# Minibinder variants against a general stress protein split barrel

The target is the general stress protein FMN-binding split barrel domain-containing protein from Actinomycetes.

Target sequence: MTQHSADQQKIHELIKDIRFAMMATSENGRVVSRPMTPLLIEDDLTLLFITQRSTDVAQQADGQSVNLTFVDSGTFVSITGTGELRDDVELKKQLWNVATTAHTEGGPEDPENVVLAVLPDSASYWESDAAPVAVFSMLKAAVTDEKAHSGGHGTVDL

Starting binder sequence: SRPPTPEDLFVANLQAIGFAELFKYLVREEGMTEEEALKYIKENFPYDLDWEANEIFFKYVFAQ

Computed backbone of the complex, before any changes:
């Protein structure tokens, strides 16, 4: 029981101050990635975003696998999860208090605005001064057939 | 083809991050316009990414 809480708390601490994550989704076997800003990170690492129902990201994430990758100086976190659209007006109002300005076309009552929840399945993380090296190694491995360097690394089921 | 695995999604994010850093370099250090930098990346890196979404990413993340 406490193992999952400690792991979730660790990941939460790593990502809480990182404003952007890359979110990867798929459609018909095609992978698409874009930056997203989480508006709320729940204690169980469910991440909440606001988007519009008609967007590609909303349609691609709903009920499907997604990846979120957070990168900031000295920290790299990869979270794999499942997307879920929520049209809960009270939840939207809660999130609207956080996200008050640049993307507030319409309001929480507007059905075009939906919450995209990412329910976490697992996470991998790298932290320390070696994190840039680990990111470079993974980028190199992704381009070549070589396994990534894993120093300062942890993988957890969530 | 097969559905993407969680690793495929992660690799796509890793590639997008790498392309964002290259885009930033081409615009800020090499003096390219954003359009020129995107064209250079698209022509020299034949990855199967959604270039329209990545163009939006490059413009918003690195305009700050």
């Amino acid at each position: 029981m406490t193992q999952h809480s400690a792991d979730q708390q660790k990941i939460h601490e790593l990502i809480k101050d990182i404003r952007f994550a890359m979110m990867a989704t798929s459609e018909n076997g095609r992978v698409v990635s874009r930056p997203m800003t989480p508006l709320l990170i729940e204690d169980d690492l469910t991440l909440l975003f606001i988007t519009q129902r008609s967007t590609d990201v909303a349609q691609q994430a709903d009920g499907q696998s997604v990846n979120l990758t957070f990168v900031d100086s000295g920290t790299f976190v990869s979270i794999t999860g499942t997307g879920e659209l929520r049209d809960d007006v009270e939840l939207k109002k809660q999130l609207w208090n956080v996200a008050t300005t640049a993307h507030t076309e319409g309001g929480p009552e507007d059905p075009e605005n939906v919450v995209l929840a990412v329910l976490p399945d697992s996470a991998s993380y790298w932290e320390s001064d070696a994190a840039p090296v680990a990111v470079f190694s993974m980028l190199k491995a992704a381009v070549t057939d070589e396994k990534a360097h894993s120093g300062g690394h942890g993988t957890v089921d969530l | 083809s097969r559905p993407p695995t969680p690793e495929d999604l992660f690799v796509a994010n890793l590639q997008a991050i790498g392309f964002a850093e290259l885009f930033k370099y081409l615009v800020r250090e090499e003096g390219m316009t954003e359009e020129e930098a995107l064209k250079y990346i698209k022509e020299n890196f034949p990855y199967d990414l959604d270039w329209e979404a990545n163009e939006i990413f490059f413009k918003y993340v690195f305009a700050q």

All structures and binding outcomes here are computational predictions, and none comes from an assay.

## Helix 1 on the barrel strands

The first mutant swaps N to L at position 13. Binder N13 hydrogen-bonds to target S33, N67 and T69 and to the backbone of M22 and N67. Predicted affinity falls, and the starting design stays. No reliable bound structure emerges. Leucine is similar in size but has no amide, so the lost hydrogen bonds are the likely cause.

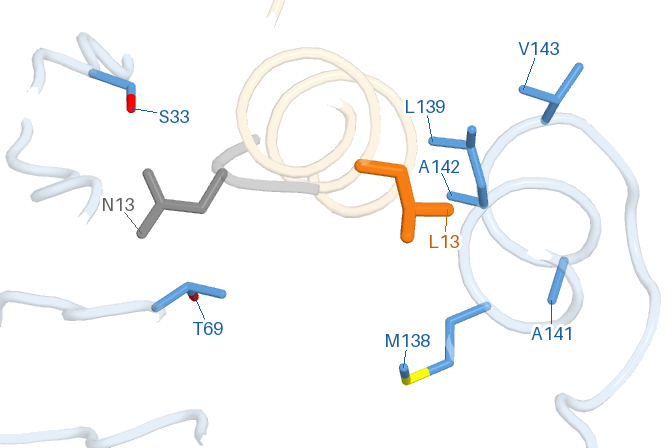
N to L at position 13, overlaid on the earlier pose, with the old side chain gray, the new one orange and target residues, including S33 and T69, blue. These views use one predicted model apiece and draw its polar contacts as dashes; the description keeps to bonds found in a majority of the models.

## The loop leading into helix 3

D to A at position 50 removes a loop carboxylate that forms a salt bridge with target R30. The mutant is expected to be a weaker binder and is set aside. Its placement is uncertain, but the charge pair plausibly helps hold the starting design's loop against the target.

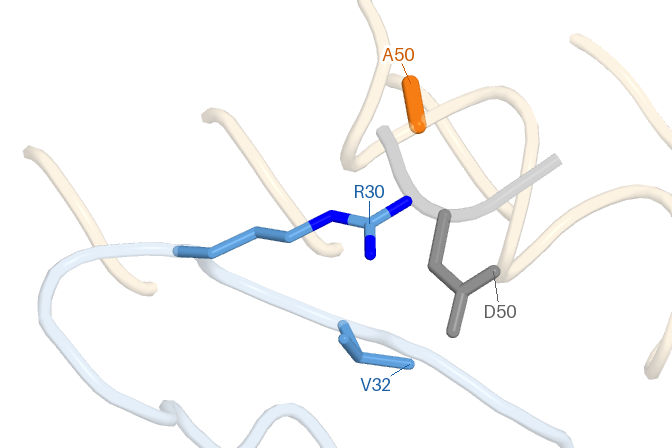
D to A at position 50, overlaid on the earlier pose, with target R30 and V32.

Next door, L to I at position 49 changes a residue with no consistent target contact. Predicted affinity is lower, so leucine stays. The mutant has no dependable pose, and contacts do not explain the loss. Branching nearer the backbone may disturb the loop's shape.

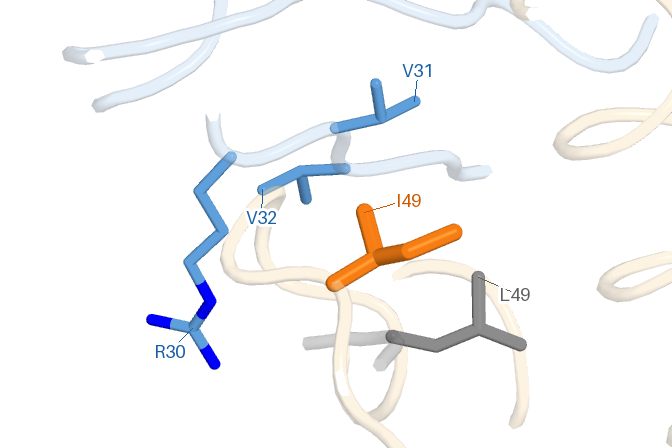
L to I at position 49, overlaid on the earlier pose, with target R30, V31 and V32.

A double mutant combines L to M at position 49 with F to Q at position 57, where the helix 3 ring rests on target M22 and P35. The pair is predicted to diminish binding and is dropped. The binder cannot be placed with confidence. A polar amide probably suits that nonpolar patch poorly, though either swap could be responsible.

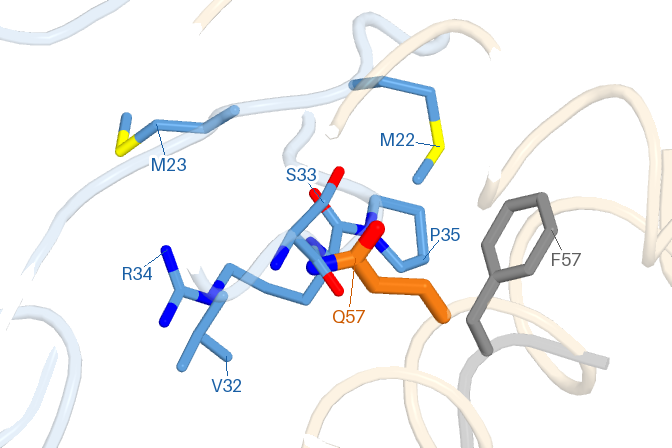
F to Q at position 57, overlaid on the earlier pose, with target residues including M22 and P35.

## Nonpolar side chains of helices 1 and 3

L to F at position 14 enlarges a side chain lying among target F76, M138 and L139. Predicted affinity falls, and the swap is left behind. No clear binding mode results, perhaps because the rigid ring is too bulky for the space between the target's strand and helix.

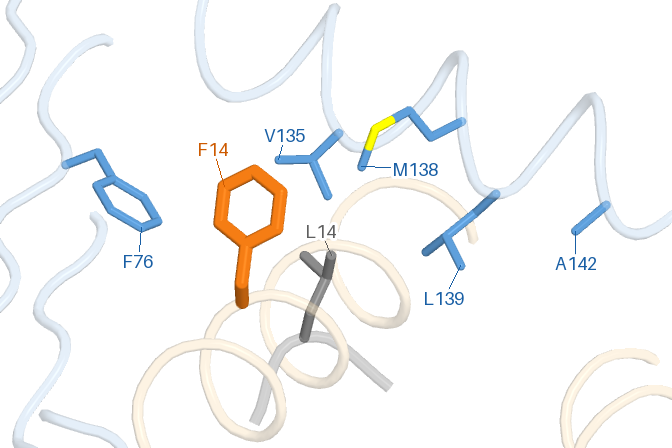
L to F at position 14, with target residues including F76, M138 and L139.

F to L at position 19 shrinks a helix 1 residue that makes no lasting contact with the target. Predicted affinity rises, making this the best design so far. The leucine has no steady contact either, but the binder shifts and its L14 reaches target F136. The benefit seems indirect, possibly from how the helix settles.

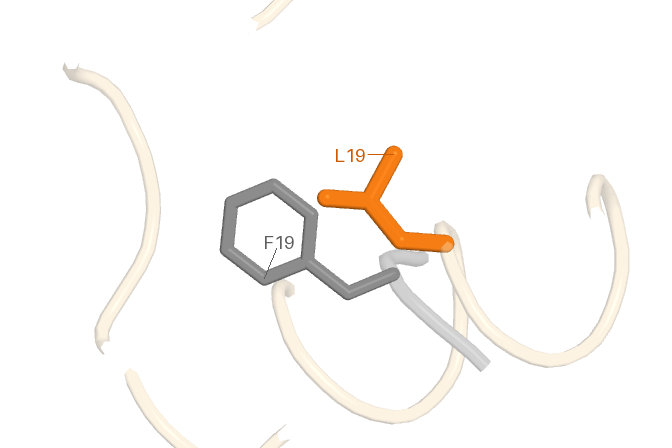
F to L at position 19, with no target residue near enough to draw.

On that background, I to K at position 17 replaces a side chain nestled against target M22, T69 and V71. The mutant is expected to be a much weaker binder, and isoleucine stays. There is no trustworthy pose, but burying a charge on this largely nonpolar surface is probably costly.

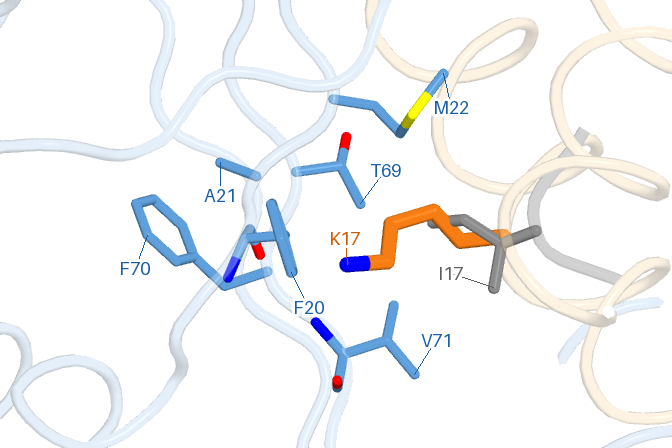
I to K at position 17, with target residues including M22, T69 and V71.

F to Y at position 57 adds a hydroxyl to the ring covering target M22 and P35. Predicted affinity rises sharply, and the swap is carried forward. Tyrosine keeps both partners and adds target F20. Binder D50 gains a backbone hydrogen bond with target S33 and contact with R34, and binder A53 meets target P35, while binder L14 leaves F136. The ring appears to preserve the packing, with its polar tip perhaps favoring a better seat for helix 3.

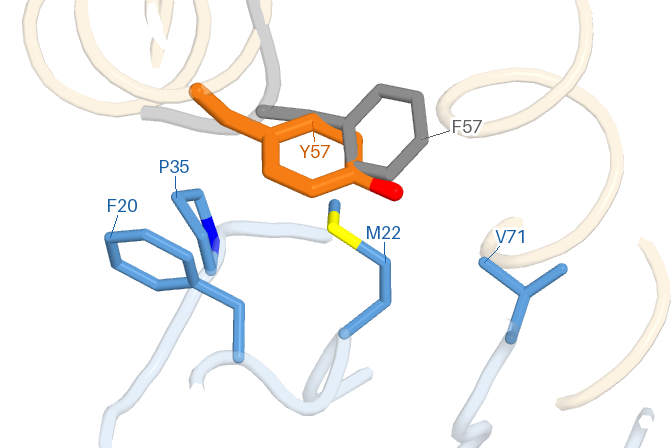
F to Y at position 57, with the old binder overlaid on the new pose beside target F20, M22, P35 and V71.

## The ends of helix 1 and the neighboring loop

E to Y at position 21 replaces an acid that has no regular partner on the target. The swap is predicted to boost binding and joins the best design so far. The ring lies against target V71 and P132, and binder I56 reaches target F20. Binder N13 loses its hydrogen bond to target T69, and binder D50 its new contacts with S33 and R34. Covering more nonpolar surface likely outweighs those losses.

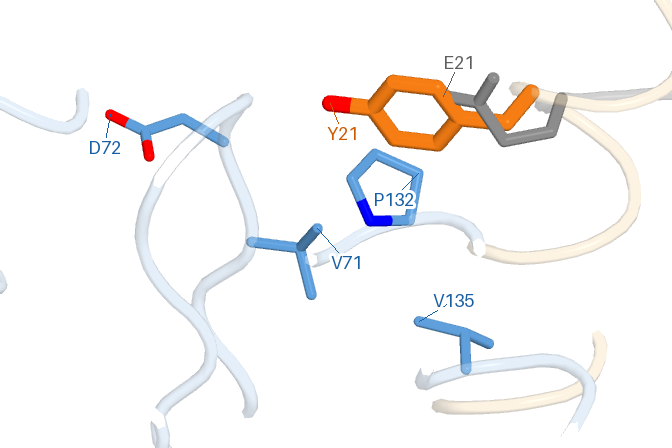
E to Y at position 21, with target V71, D72, P132 and V135.

D to K at position 48 reverses the charge of a loop residue that now forms a salt bridge with target R30. Predicted affinity is about the same, so aspartate stays. Lysine finds no stable partner. Helix 1 gains contacts with target L139, A142 and V143 and loses those with M138. The salt bridge may be worth little, or the repacking may offset its loss.

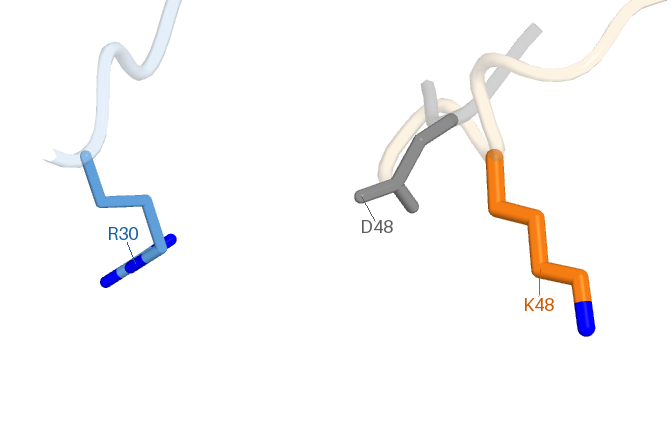
D to K at position 48, with target R30.

L to Y at position 9 alters a residue seated among target A24, T25, V31, S65 and V66. Predicted affinity is lower, and the mutant is dropped. Tyrosine keeps those neighbors, touches target N67 and hydrogen-bonds to S26, but binder P4, P6 and F10 lose contact with target S26, T80 and N67, respectively. The larger ring seems to gain its contacts at the expense of nearby binder residues.

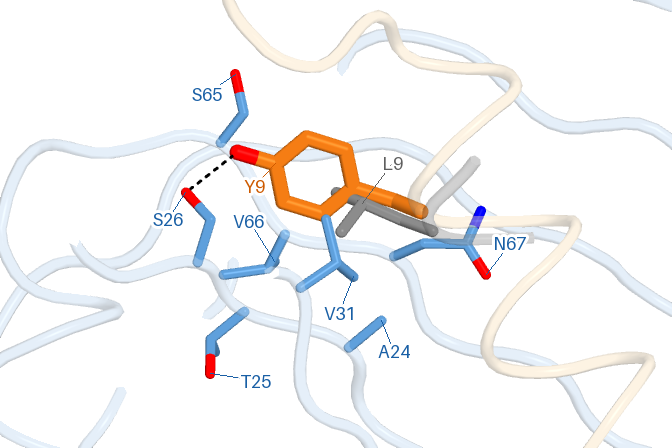
L to Y at position 9, with target residues including A24, S26, V31 and N67.

L to F at position 22 enlarges a side chain that only grazes target F136. Predicted affinity hardly moves, and leucine is retained. The new ring and binder F45 both meet target V143, and binder D48 lies against target R30, while binder F10 loses target M138. These changes may roughly cancel.

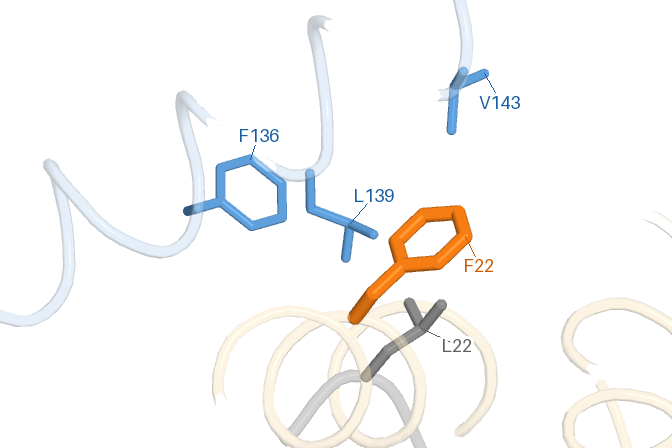
L to F at position 22, with target F136, L139 and V143.

Y to Q at position 21 exchanges the ring on target V71 and P132 for an amide. Predicted affinity falls steeply, so tyrosine stays. Glutamine holds no steady contact. Binder F10 and L14 lose target M138 and binder I56 loses target F20, although binder N13 regains its bond to T69. Like the original glutamate, glutamine probably lacks the broad nonpolar face this patch favors.

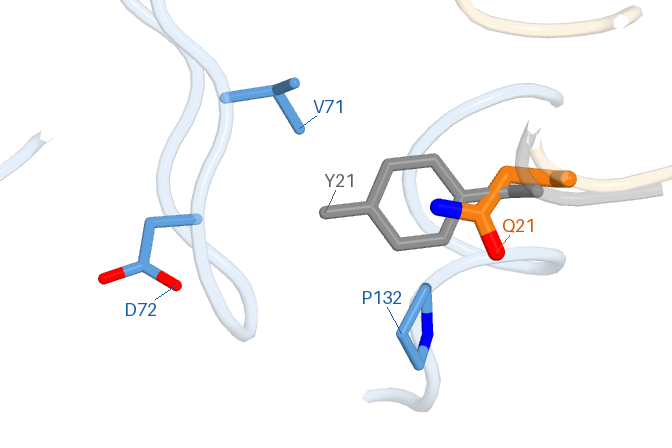
Y to Q at position 21, with target V71, D72 and P132.

L to S at position 9 puts a small polar group in the site lined by target A24, T25, V31, S65 and V66. This mutant is expected to be a far weaker binder and is not kept. Serine merely brushes target A24, V31 and N67, and binder P4 loses target S26, though the bond from binder N13 to T69 again returns. Serine likely underfills a site that tyrosine crowds.

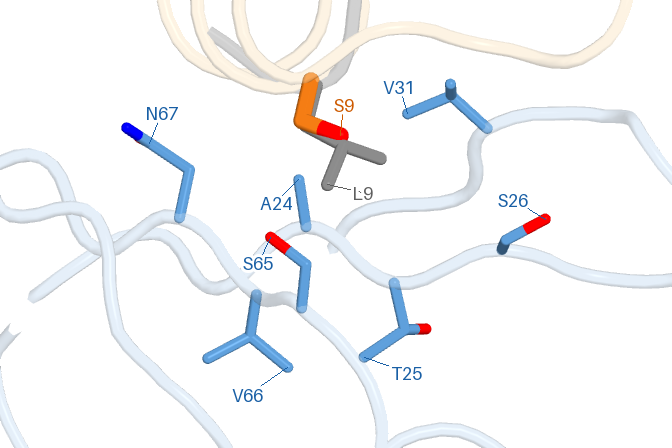
L to S at position 9, with target residues including A24, V31 and N67.

## Around the target helix and exposed backbone

L to A at position 14 and Y to A at position 21 come together. The leucine touches target F76, V135, M138 and L139, and the tyrosine touches V71 and P132. The pair is predicted to diminish binding greatly, and both residues stay as they were. No convincing complex is modelled. Lost nonpolar packing is the likely cause, but the cost cannot be divided between the swaps.

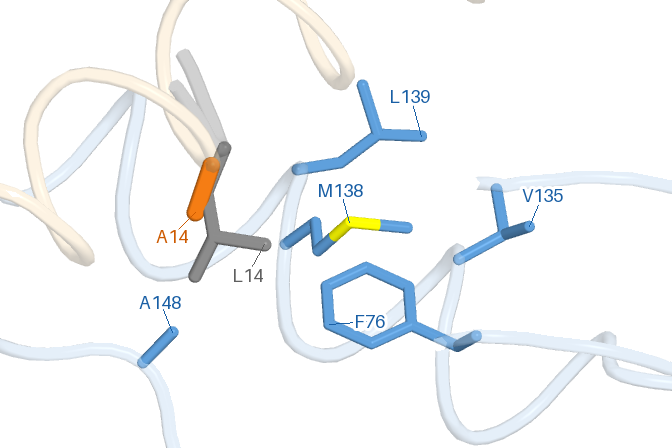
L to A at position 14, with target residues including F76, V135, M138 and L139.

Another mutant pairs Q to R at position 15 with F to L at position 62. The glutamine leans on target L139, while the helix 3 phenylalanine has no persistent target contact. Predicted affinity is higher, and both swaps enter the best design so far. Arginine forms a salt bridge with target D145, lies against A142 and hydrogen-bonds to its backbone, while binder L62 stays off the interface. Binder F10, I17 and L19 gain target W126, L139 and V143, respectively, and binder I56 loses target F20. Arginine's reach and charge offer a plausible explanation, but neither swap is tested alone.

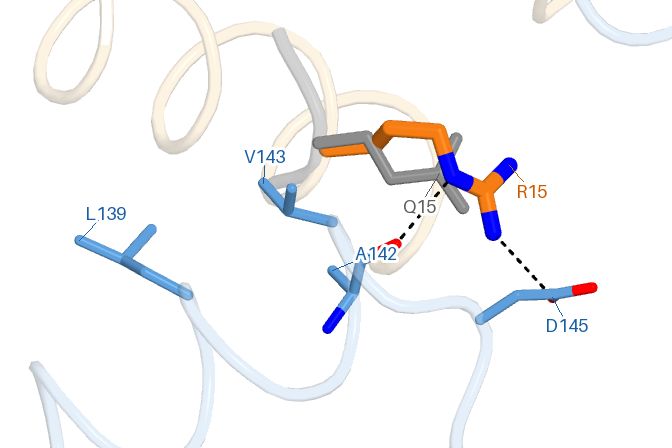
Q to R at position 15, with target L139, A142, V143 and D145.

N to L at position 54 replaces a helix 3 amide that hydrogen-bonds to the backbone of target S33. Predicted affinity is essentially unchanged, and asparagine remains. Leucine only skims target M22 and S33, which suggests that the bond contributes little overall.

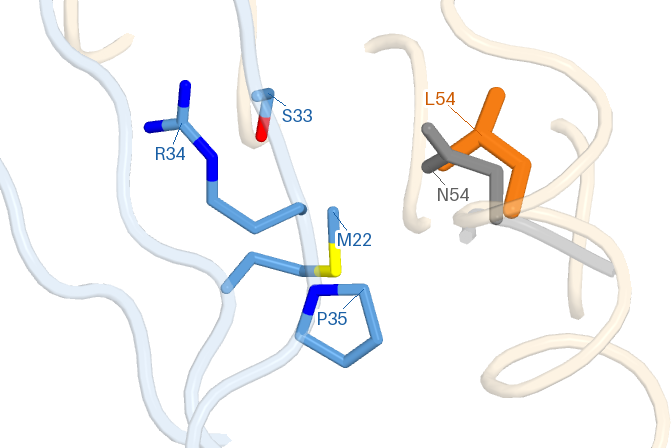
N to L at position 54, with target M22, S33, R34 and P35.

Y to F at position 47 removes the hydroxyl from a loop residue that rests on target V143 and hydrogen-bonds to its backbone. Predicted affinity stays about level, so the swap is not adopted. Phenylalanine keeps the packing without the bond, implying that the hydroxyl is dispensable.

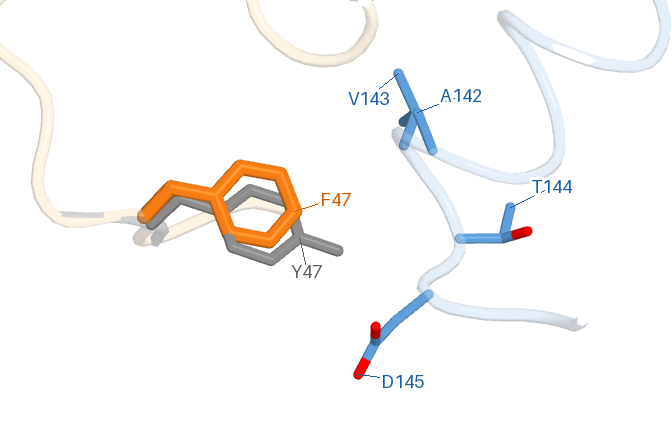
Y to F at position 47, with target A142, V143, T144 and D145.

## The whole interface

The best design overall carries Q to R at position 15, F to L at 19, E to Y at 21, F to Y at 57 and F to L at 62. It is expected to be a much stronger binder than the start, and its interface is modelled with confidence.

Final binder sequence: SRPPTPEDLFVANLRAIGLAYLFKYLVREEGMTEEEALKYIKENFPYDLDWEANEIYFKYVLAQ

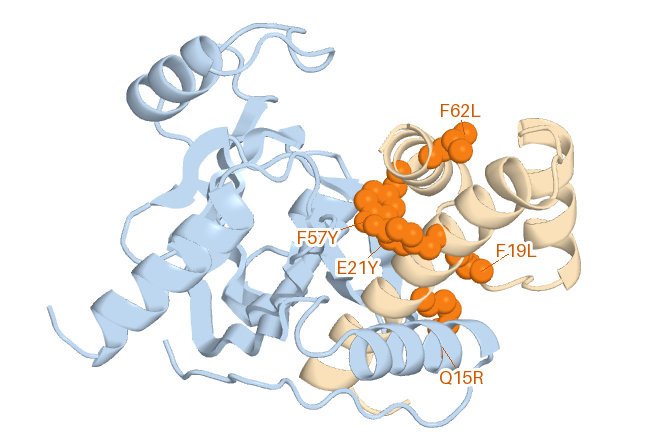
The final complex, with the target pale blue, the binder pale orange and side chains that differ from the start as orange spheres.

The predictions favor a binder helix laid across the target's strands, with a hydrogen-bonding asparagine at position 13 surrounded by well-fitted aliphatic residues. These are leucine at 9 against target A24 and V31, leucine at 14 against F76, M138 and L139, and isoleucine at 17 against M22 and V71. Tyrosine is preferred at binder position 21, beside target V71, and at 57, over target F20, M22 and P35. Leucine at 19 is favored over phenylalanine, and arginine at 15, reaching target D145, is favored in combination with leucine at 62.

The polar contacts of binder positions 47, 48 and 54 appear replaceable, whereas swaps at L49 and D50 lower the starting design's predicted affinity. The predictions also argue against leucine at 13, aromatic bulk at 9 or 14, a small polar residue at 9, a positive charge at 17 and loss of the ring at 21.